Target, phenyloxazoline synthase MbtB from Suttonella indologenes (possibly a single domain): MGAWLAYEASILLKGCSQRIITVISGQNPPNLVPHSKLHQAPDEQLIADINRQNPAARHIWEIPELRSLFLPIIRMDYRLLETYQPSGKKVRELAVIYGKDDHEICQEALPHWQQFSDYTHPDTPVDGGHFYLSAPNTQLPNLLHQLAESLTAEQDISC

Starting minibinder, 84 residues: FLFILRNKPPTESQRERIREAQRLAEQGNLDDALKALKDVLEDIDKDDDDDDDDDDFVILVGFGNMTYPLGEYYYERMLKIFNQ

Here is the predicted structure of the unmutated complex.
Amino acid sequence: MGAWLAYEASILLKGCSQRIITVISGQNPPNLVPHSKLHQAPDEQLIADINRQNPAARHIWEIPELRSLFLPIIRMDYRLLETYQPSGKKVRELAVIYGKDDHEICQEALPHWQQFSDYTHPDTPVDGGHFYLSAPNTQLPNLLHQLAESLTAEQDISC
Amino acid sequence: FLFILRNKPPTESQRERIREAQRLAEQGNLDDALKALKDVLEDIDKDDDDDDDDDDFVILVGFGNMTYPLGEYYYERMLKIFNQ
Repeated sequence: MGAWLAYEASILLKGCSQRIITVISGQNPPNLVPHSKLHQAPDEQLIADINRQNPAARHIWEIPELRSLFLPIIRMDYRLLETYQPSGKKVRELAVIYGKDDHEICQEALPHWQQFSDYTHPDTPVDGGHFYLSAPNTQLPNLLHQLAESLTAEQDISC
Repeated sequence: FLFILRNKPPTESQRERIREAQRLAEQGNLDDALKALKDVLEDIDKDDDDDDDDDDFVILVGFGNMTYPLGEYYYERMLKIFNQ
């Protein structure tokens, strides 16, 4: 939700004098909002879908205390994803940075982010998966620094 | 997880307000989260010092499927690198 929160907040602030550049990572574009209603499904149907996405952790649901703790949290996450109604508007400037091995996104769909911005910087693949930020030598700080430097050099760009 | 980079670091009060907006989103309160985030970003815009730099900008970074506690840990590493 952080990525869609950044997208929607940038739209609300589009008239702001401050230049806002929206960087999205690890998130499918808004036109891929799921239409399922698994957040309303019986526990076992929801758990089956969770296990499809993360089979290594399927034993968690056999432990009642862990199930009672985590299943409501995850059901809320499904509700957020399944009920998200994208504004469909364009942010001023957008960049997509993603892990080459991120299997939680559809990489073939990432170019659709261009439909949601007036200007899209080139997509930037980086080494790693969904949590590429966790690597000790993660590329993200340098990429963000380079982006900030390029913005300073692009004086007088009007929106 | 969501964070902000700019040429002047946000104040601790502004960081706490951004953290609260993320908690609201994780709790399913997306409309409240957006209102809170909009309010803090507008406050950051008003809180800019004198125009020492003509190129004021905010880089708003959003990560999908990253919980707030994990994201906060990596944000501190990023902030150190970004601000030199």

The binder's second strand pairs with the target strand running from Ile20 to Ser25. Its second helix lies along target Leu5, Ala9 and Leu13, while its third helix and the preceding loop cover the region from target His130 to Ala148. All structures and binding changes here are computed, and none is measured. Every mutation is in the binder, and each variant is built on and compared with the running best, initially the starting design.

## Variant 1: E42L+D56G

Binder Glu42 rests against target Leu13, and Asp56 grazes target Arg19. Is this variant predicted to strengthen or weaken binding?

Prediction: Neither; binding stays about the same. Leu42 keeps the Leu13 contact and Gly56 forms a backbone hydrogen bond with Arg19, while binder Asp55 leaves target Gln155. These small changes may offset each other. The starting design stays.

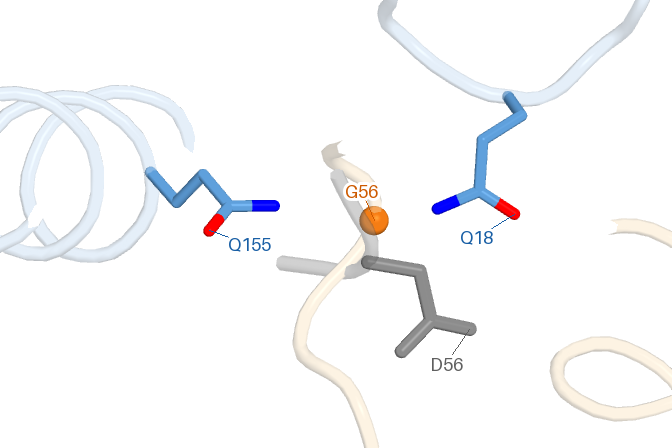
D56G near target Gln18 and Gln155, with the old side chain gray, the new orange and target residues blue. In every panel, a dashed line is a polar contact in that particular model; the discussion ignores those that don't recur across predictions.

## Variant 2: G62A+F63M

Binder Gly62 pairs with the backbone of target Val23 and Ser25. Phe63 hydrogen-bonds through its backbone to target Gly2 and Ala3 and nestles among Ser25, Tyr132, Leu133 and Leu140. Is predicted binding stronger or weaker?

Prediction: Far weaker, and the variant is dropped. The binder cannot be placed reliably, so its contacts are unknown. An added methyl may crowd the paired strands, or methionine may replace the ring poorly.

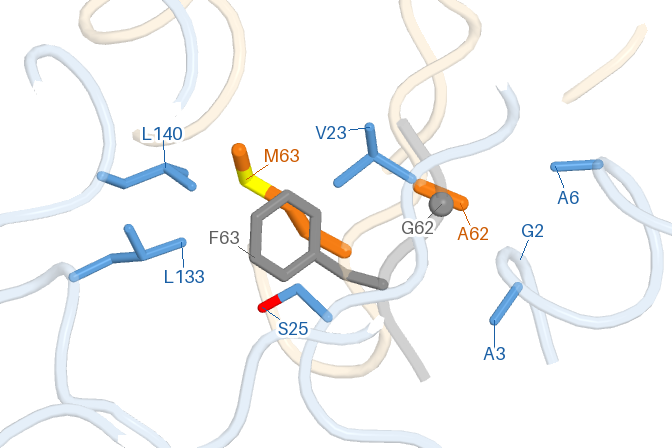
G62A+F63M with target Val23, Ser25, Leu133 and Leu140.

## Variant 3: D45F+I81E

Binder Asp45, on the second helix, contacts target Cys16 and Gln18 and hydrogen-bonds to Ser17. Ile81, on the third, meets target Pro141. How does binding shift, if at all?

Prediction: It shifts upward, making this the running best. Phe45 gives up the hydrogen bond but additionally reaches target Ile20, while Glu81 has no consistent partner. Covering nonpolar surface with a ring plausibly helps, though either mutation could be responsible.

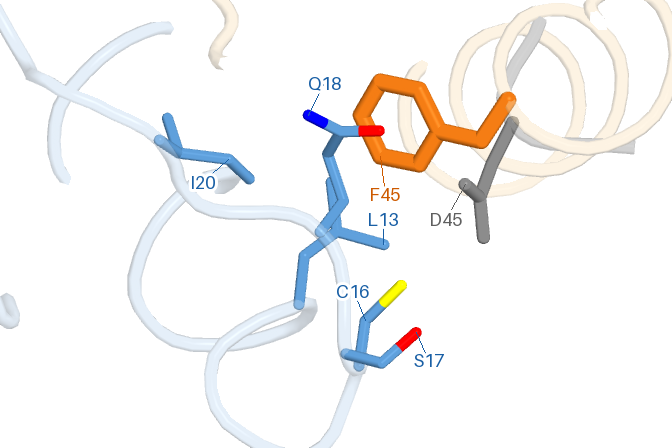
D45F with target Cys16, Ser17, Gln18 and Ile20.

## Variant 4: L60V+L70E

Binder Leu60, in the pairing strand, touches target Ala6 and makes backbone bonds to Ile21 and Val23. Leu70, on the third helix, contacts target Phe131. Is this expected to strengthen or weaken binding?

Prediction: To weaken it, so neither mutation is kept. Val60 preserves its contacts, but both Glu70 and binder Met66 lose Phe131. Uncovering that ring is a likely cost, although the smaller valine may contribute.

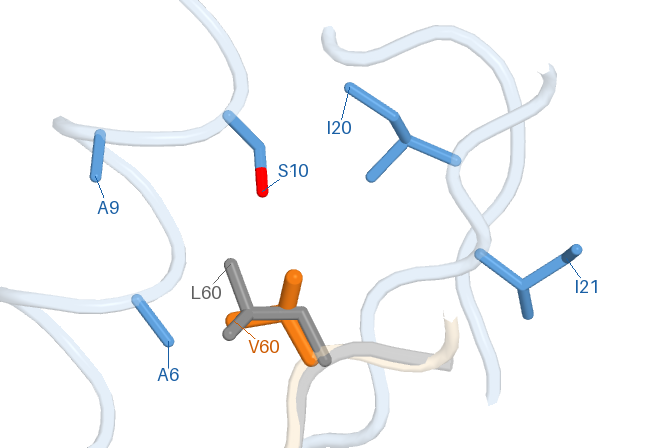
L60V with target Ala6, Ile20 and Ile21.

## Variant 5: E26R+D55A

Binder Glu26, on the first helix, only brushes target Met76 and Leu80. Loop residue Asp55 touches target Gln155. Which word fits the predicted binding: stronger or weaker?

Prediction: Neither; about equal. Arg26 stays marginal and Ala55 largely withdraws from Gln155. A few contacts appear elsewhere without evident benefit. Both positions seem peripheral, and the running best stands.

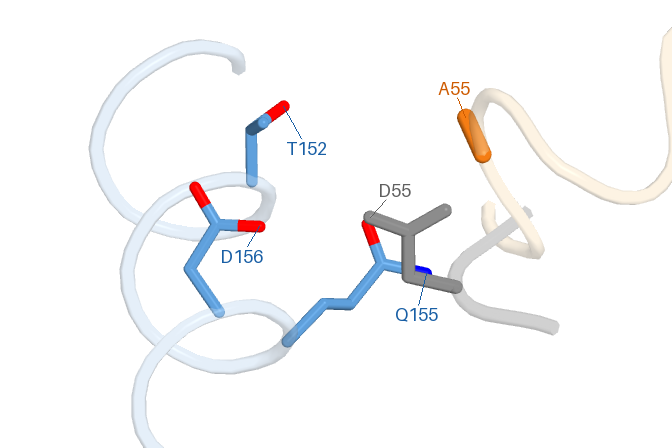
D55A with target Thr152, Gln155 and Asp156.

## Variant 6: L41R

Binder Leu41, on the second helix, sits against target Leu13. Can you tell how binding shifts, if it does?

Prediction: It shifts sharply downward, and Leu41 stays. Arg41 still reaches Leu13, but binder Leu37 loses target Ala9, and Lys38 loses target Leu12 and Leu13. A long, charged side chain probably fits this greasy seam badly and unsettles its neighbors.

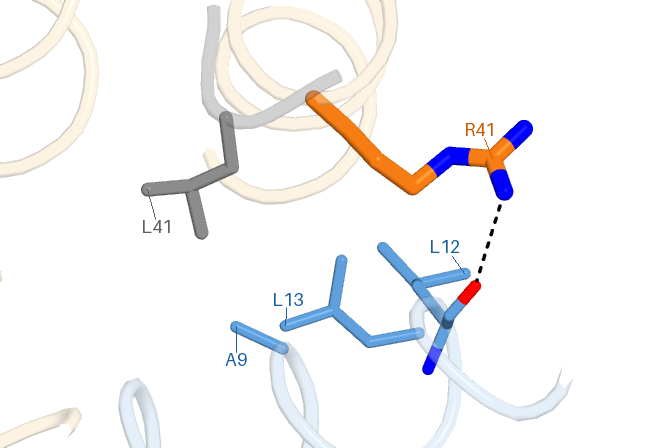
L41R with target Ala9, Leu12 and Leu13.

## Variant 7: L30F+E42R

On the binder's second helix, Leu30 contacts target Tyr84 and Glu42 contacts target Leu13. Are these mutations predicted to strengthen or weaken binding?

Prediction: Neither; there is little change, and they are not retained. Phe30 adds target Met1, Trp4, Leu5 and Glu8, while Arg42 only skims Leu13 and Cys16. A gain may cancel a loss, or the extra contacts may be worth little.

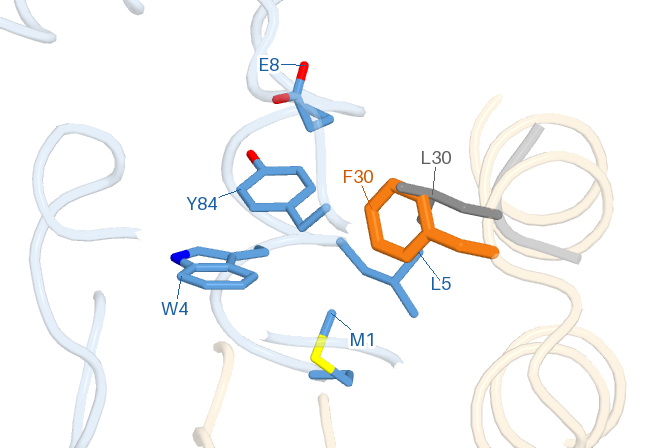
L30F with target Met1, Trp4, Leu5, Glu8 and Tyr84.

## Variant 8: D55P+L60I

Binder Asp55 touches target Gln155, and Leu60 meets target Ala6 while pairing with Ile21 and Val23. Stronger or weaker binding?

Prediction: About equal, leaving the running best unchanged. Pro55 adds target Thr152, and Ile60 adds target Ile20 with its backbone bonds intact. Position 60 apparently tolerates a nonpolar side chain of the same size.

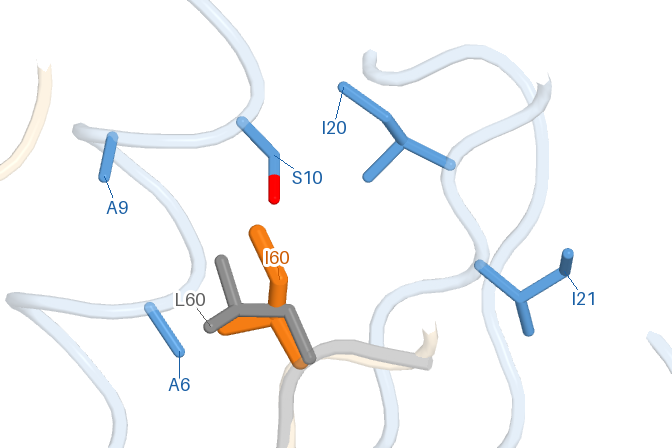
L60I with target Ala6, Ile20 and Ile21.

## Variant 9: L34Y+F45T

Binder Leu34 fits against target Leu5, Glu8 and Ala9, and Phe45 covers target Cys16, Gln18 and Ile20. Which way does binding shift, if either?

Prediction: Downward, so the variant is set aside. Tyr34 loses Ala9, and Thr45 loses Ile20 despite gaining a backbone hydrogen bond to Gln18. Binder Lys38 and Glu42 also leave target Leu13. Either mutation could be loosening the second helix's fit.

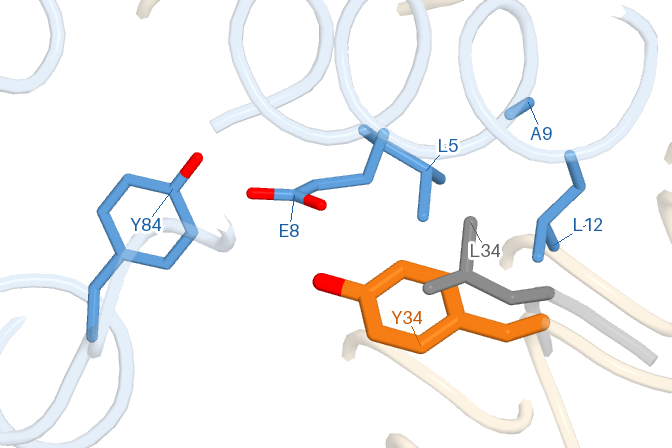
L34Y with target Leu5, Glu8, Ala9 and Leu12.

## Variant 10: L37W+K38A

Midway along the same helix, binder Leu37 contacts target Leu5 and Ala9, and Lys38 lies across target Leu12 and Leu13. Should this strengthen or weaken binding?

Prediction: Weaken it, and the pair is discarded. Trp37 finds no lasting contact, and Ala38 hardly reaches the two leucines. Tryptophan may be too bulky for its slot, and alanine too short to replace lysine's hydrocarbon stem.

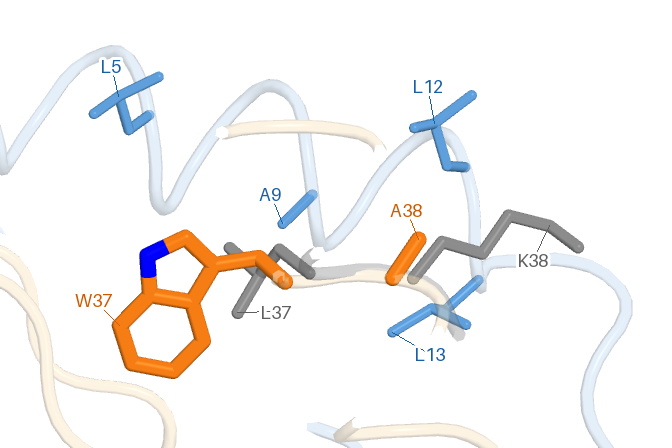
L37W+K38A with target Leu5, Ala9, Leu12 and Leu13.

## Variant 11: E26S

Binder Glu26 makes only glancing contact with target Met76 and Leu80. With serine, is binding stronger or weaker?

Prediction: Neither; about equal, and Glu26 remains. Ser26 is just as marginal, suggesting that neither length nor charge matters much here.

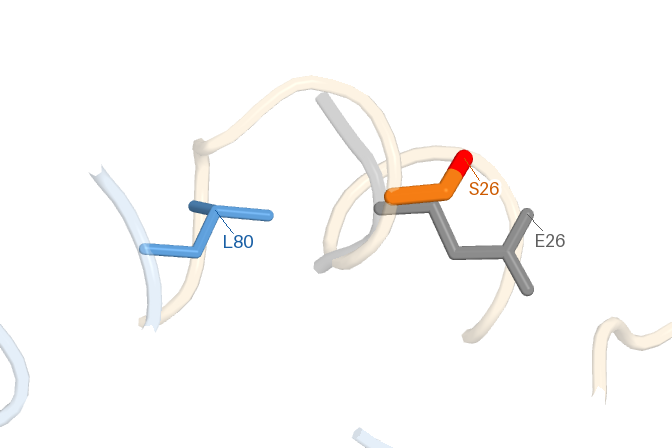
E26S with target Leu80.

## Variant 12: F57P

Binder Phe57, just before the pairing strand, touches target Arg19, Ile21, Ala148 and Leu151. How does binding shift with proline, if at all?

Prediction: It shifts upward, and Pro57 joins the running best. Proline retains all those partners except Leu151. Binder Ile59 trades target Leu147 for Leu144, Leu30 gains target Met1, and Glu81 hydrogen-bonds to the backbone of target Asn137. Proline's restricted backbone may steady the entry into the strand.

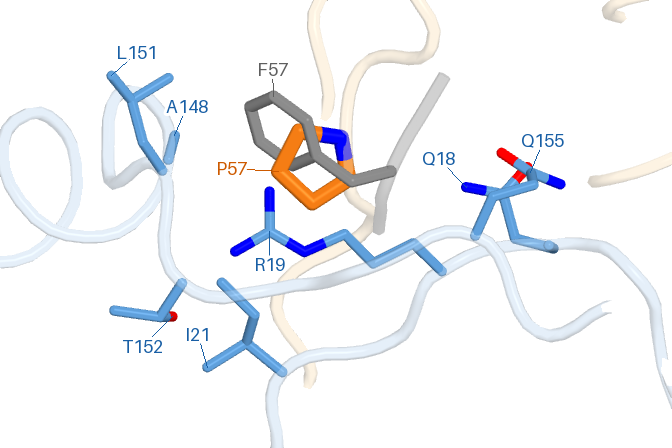
F57P with target Arg19, Ile21, Ala148 and Leu151.

## Variant 13: V58T+F82V

Binder Val58 touches target Gln18 and pairs with Arg19 and Ile21. Phe82, ending the third helix, contacts target Pro141 and His145. Is this predicted to strengthen or weaken binding?

Prediction: To strengthen it, and both mutations carry forward. Thr58 keeps valine's branched shape and contacts while adding a hydrogen bond to Gln18. Val82 holds only Pro141, and binder Phe3 gains target Leu140. The new bond, an easier fit for the helix, or both could explain the gain.

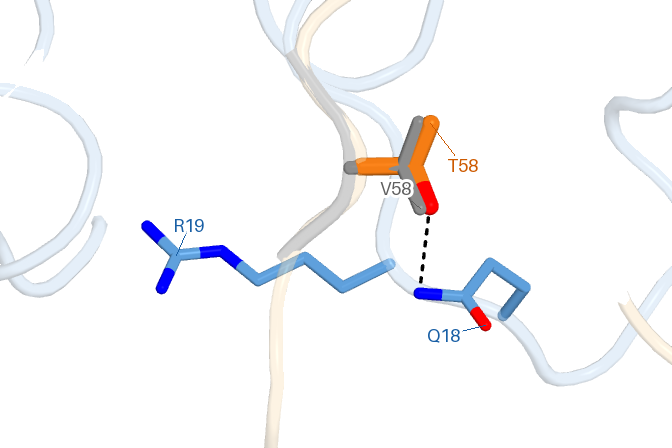
V58T with target Gln18 and Arg19.

## Variant 14: E26S+V82F

Binder Glu26 skims target Met76 and Leu80, and Val82 rests on target Pro141. Which describes this variant's binding: stronger or weaker?

Prediction: Weaker, so the running best holds. Ser26 stays marginal, and Phe82 regains target His145. Since E26S alone makes little difference in an earlier background, the ring is the likelier cause, though the contacts do not show why.

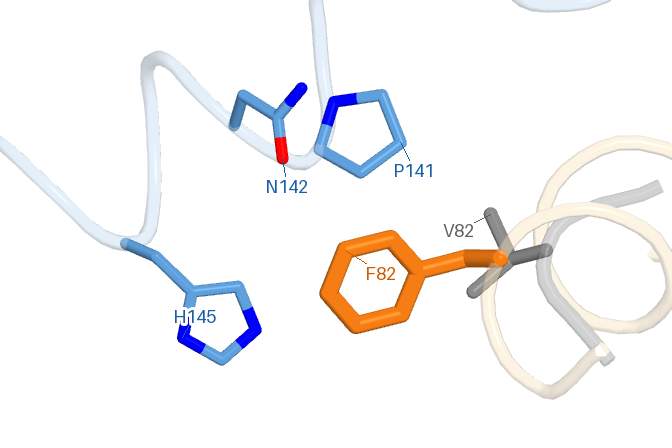
V82F with target Pro141, Asn142 and His145.

## Variant 15: E26K+N65Y

Binder Glu26 is at the fringe of target Met76 and Leu80. Asn65, in the loop after the pairing strand, hydrogen-bonds to target Glu104 and, through a backbone bond, to His130. Does binding shift, and which way?

Prediction: It shifts far downward, and neither mutation survives. Lys26 remains peripheral, while Tyr65 loses both bonds and leans on target Phe131. Given the earlier tolerance at position 26, losing this polar anchor is the probable cause.

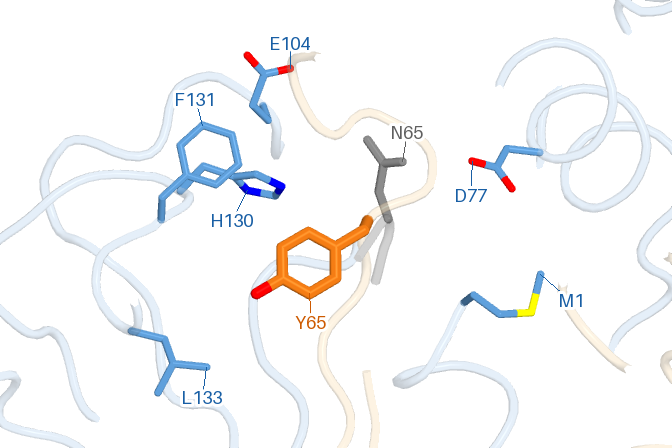
N65Y with target Glu104, His130 and Phe131.

## Variant 16: T58V+E81I

Binder Thr58 hydrogen-bonds to target Gln18, and Glu81 touches target Pro136 and bonds to the Asn137 backbone. Is restoring both starting residues expected to strengthen or weaken binding?

Prediction: To weaken it greatly, so Thr58 and Glu81 stay. The strand pairing and Pro136 contact persist, but neither nonpolar replacement can make the side-chain hydrogen bond. Those bonds probably matter, though their shares cannot be separated.

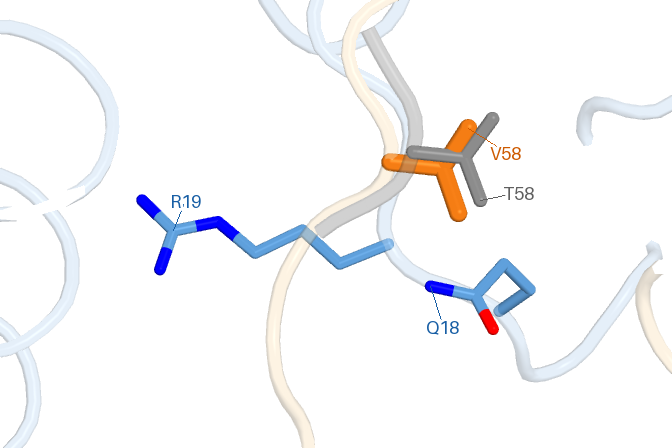
T58V with target Gln18 and Arg19.

## Variant 17: L30W

Binder Leu30 now contacts target Met1, Leu5 and Tyr84. With tryptophan, is binding stronger or weaker?

Prediction: Weaker, and Leu30 is retained. Trp30 exchanges Met1 for target Trp4, while binder Leu34 loses target Ala9, Phe3 loses target Leu140 and Pro57 loses target Ala148. Phenylalanine is tolerated here alongside E42R, but the larger double ring may nudge the binder out of position.

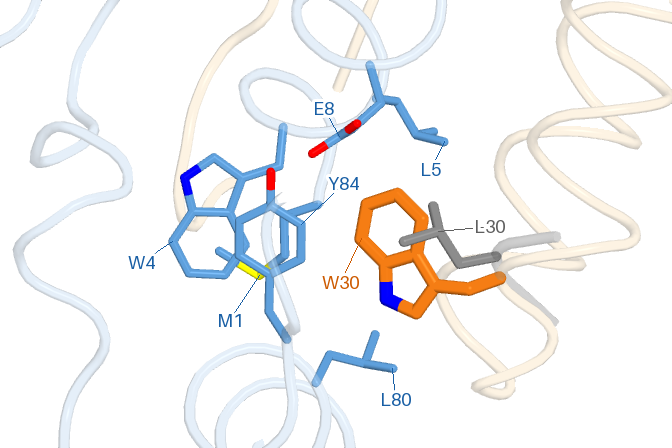
L30W with target Met1, Trp4, Leu5 and Tyr84.

## The resulting design

The overall best is variant 13, which carries D45F+F57P+V58T+I81E+F82V. It has a confidently modelled interface and is predicted to bind far better than the starting design.

Its sequence: FLFILRNKPPTESQRERIREAQRLAEQGNLDDALKALKDVLEDIFKDDDDDDDDDDPTILVGFGNMTYPLGEYYYERMLKEVNQ

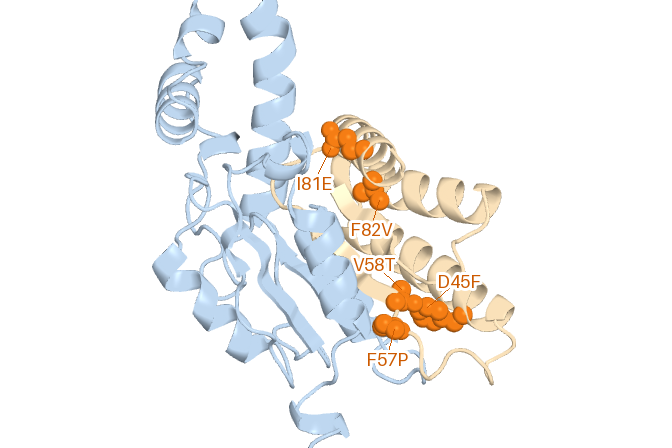
The whole final complex, with the target pale blue, the binder pale orange and side chains that differ from the start as orange spheres.

## What this target wants

The predictions favor a binder strand, positions 58 to 64, paired with the target backbone from Arg19 to Ser25. They support proline at 57 leading into it, leucine or isoleucine at 60, and keeping Gly62 and Phe63 together.

Along the second helix, they favor leucines at binder positions 30, 34, 37 and 41 against the target's first helix, the long stem of Lys38 over target Leu12 and Leu13, and phenylalanine at 45 reaching target Ile20. On the third helix, they lean toward nonpolar Leu70 against target Phe131 and a compact valine at 82 beside target Pro141.

Around this core, the favored designs have polar side chains with definite partners: binder Thr58 with target Gln18, Asn65 with target Glu104, and Glu81 with the backbone of target Asn137. Several of these preferences rest on paired mutations and are correspondingly less certain. Binder positions 26, 42, 55 and 56 appear permissive.

The predictions discourage arginine in the nonpolar seam at 41, tryptophan at 30, probably also large rings at 34, 37 and 82, and giving up those hydrogen bonds for hydrophobic bulk.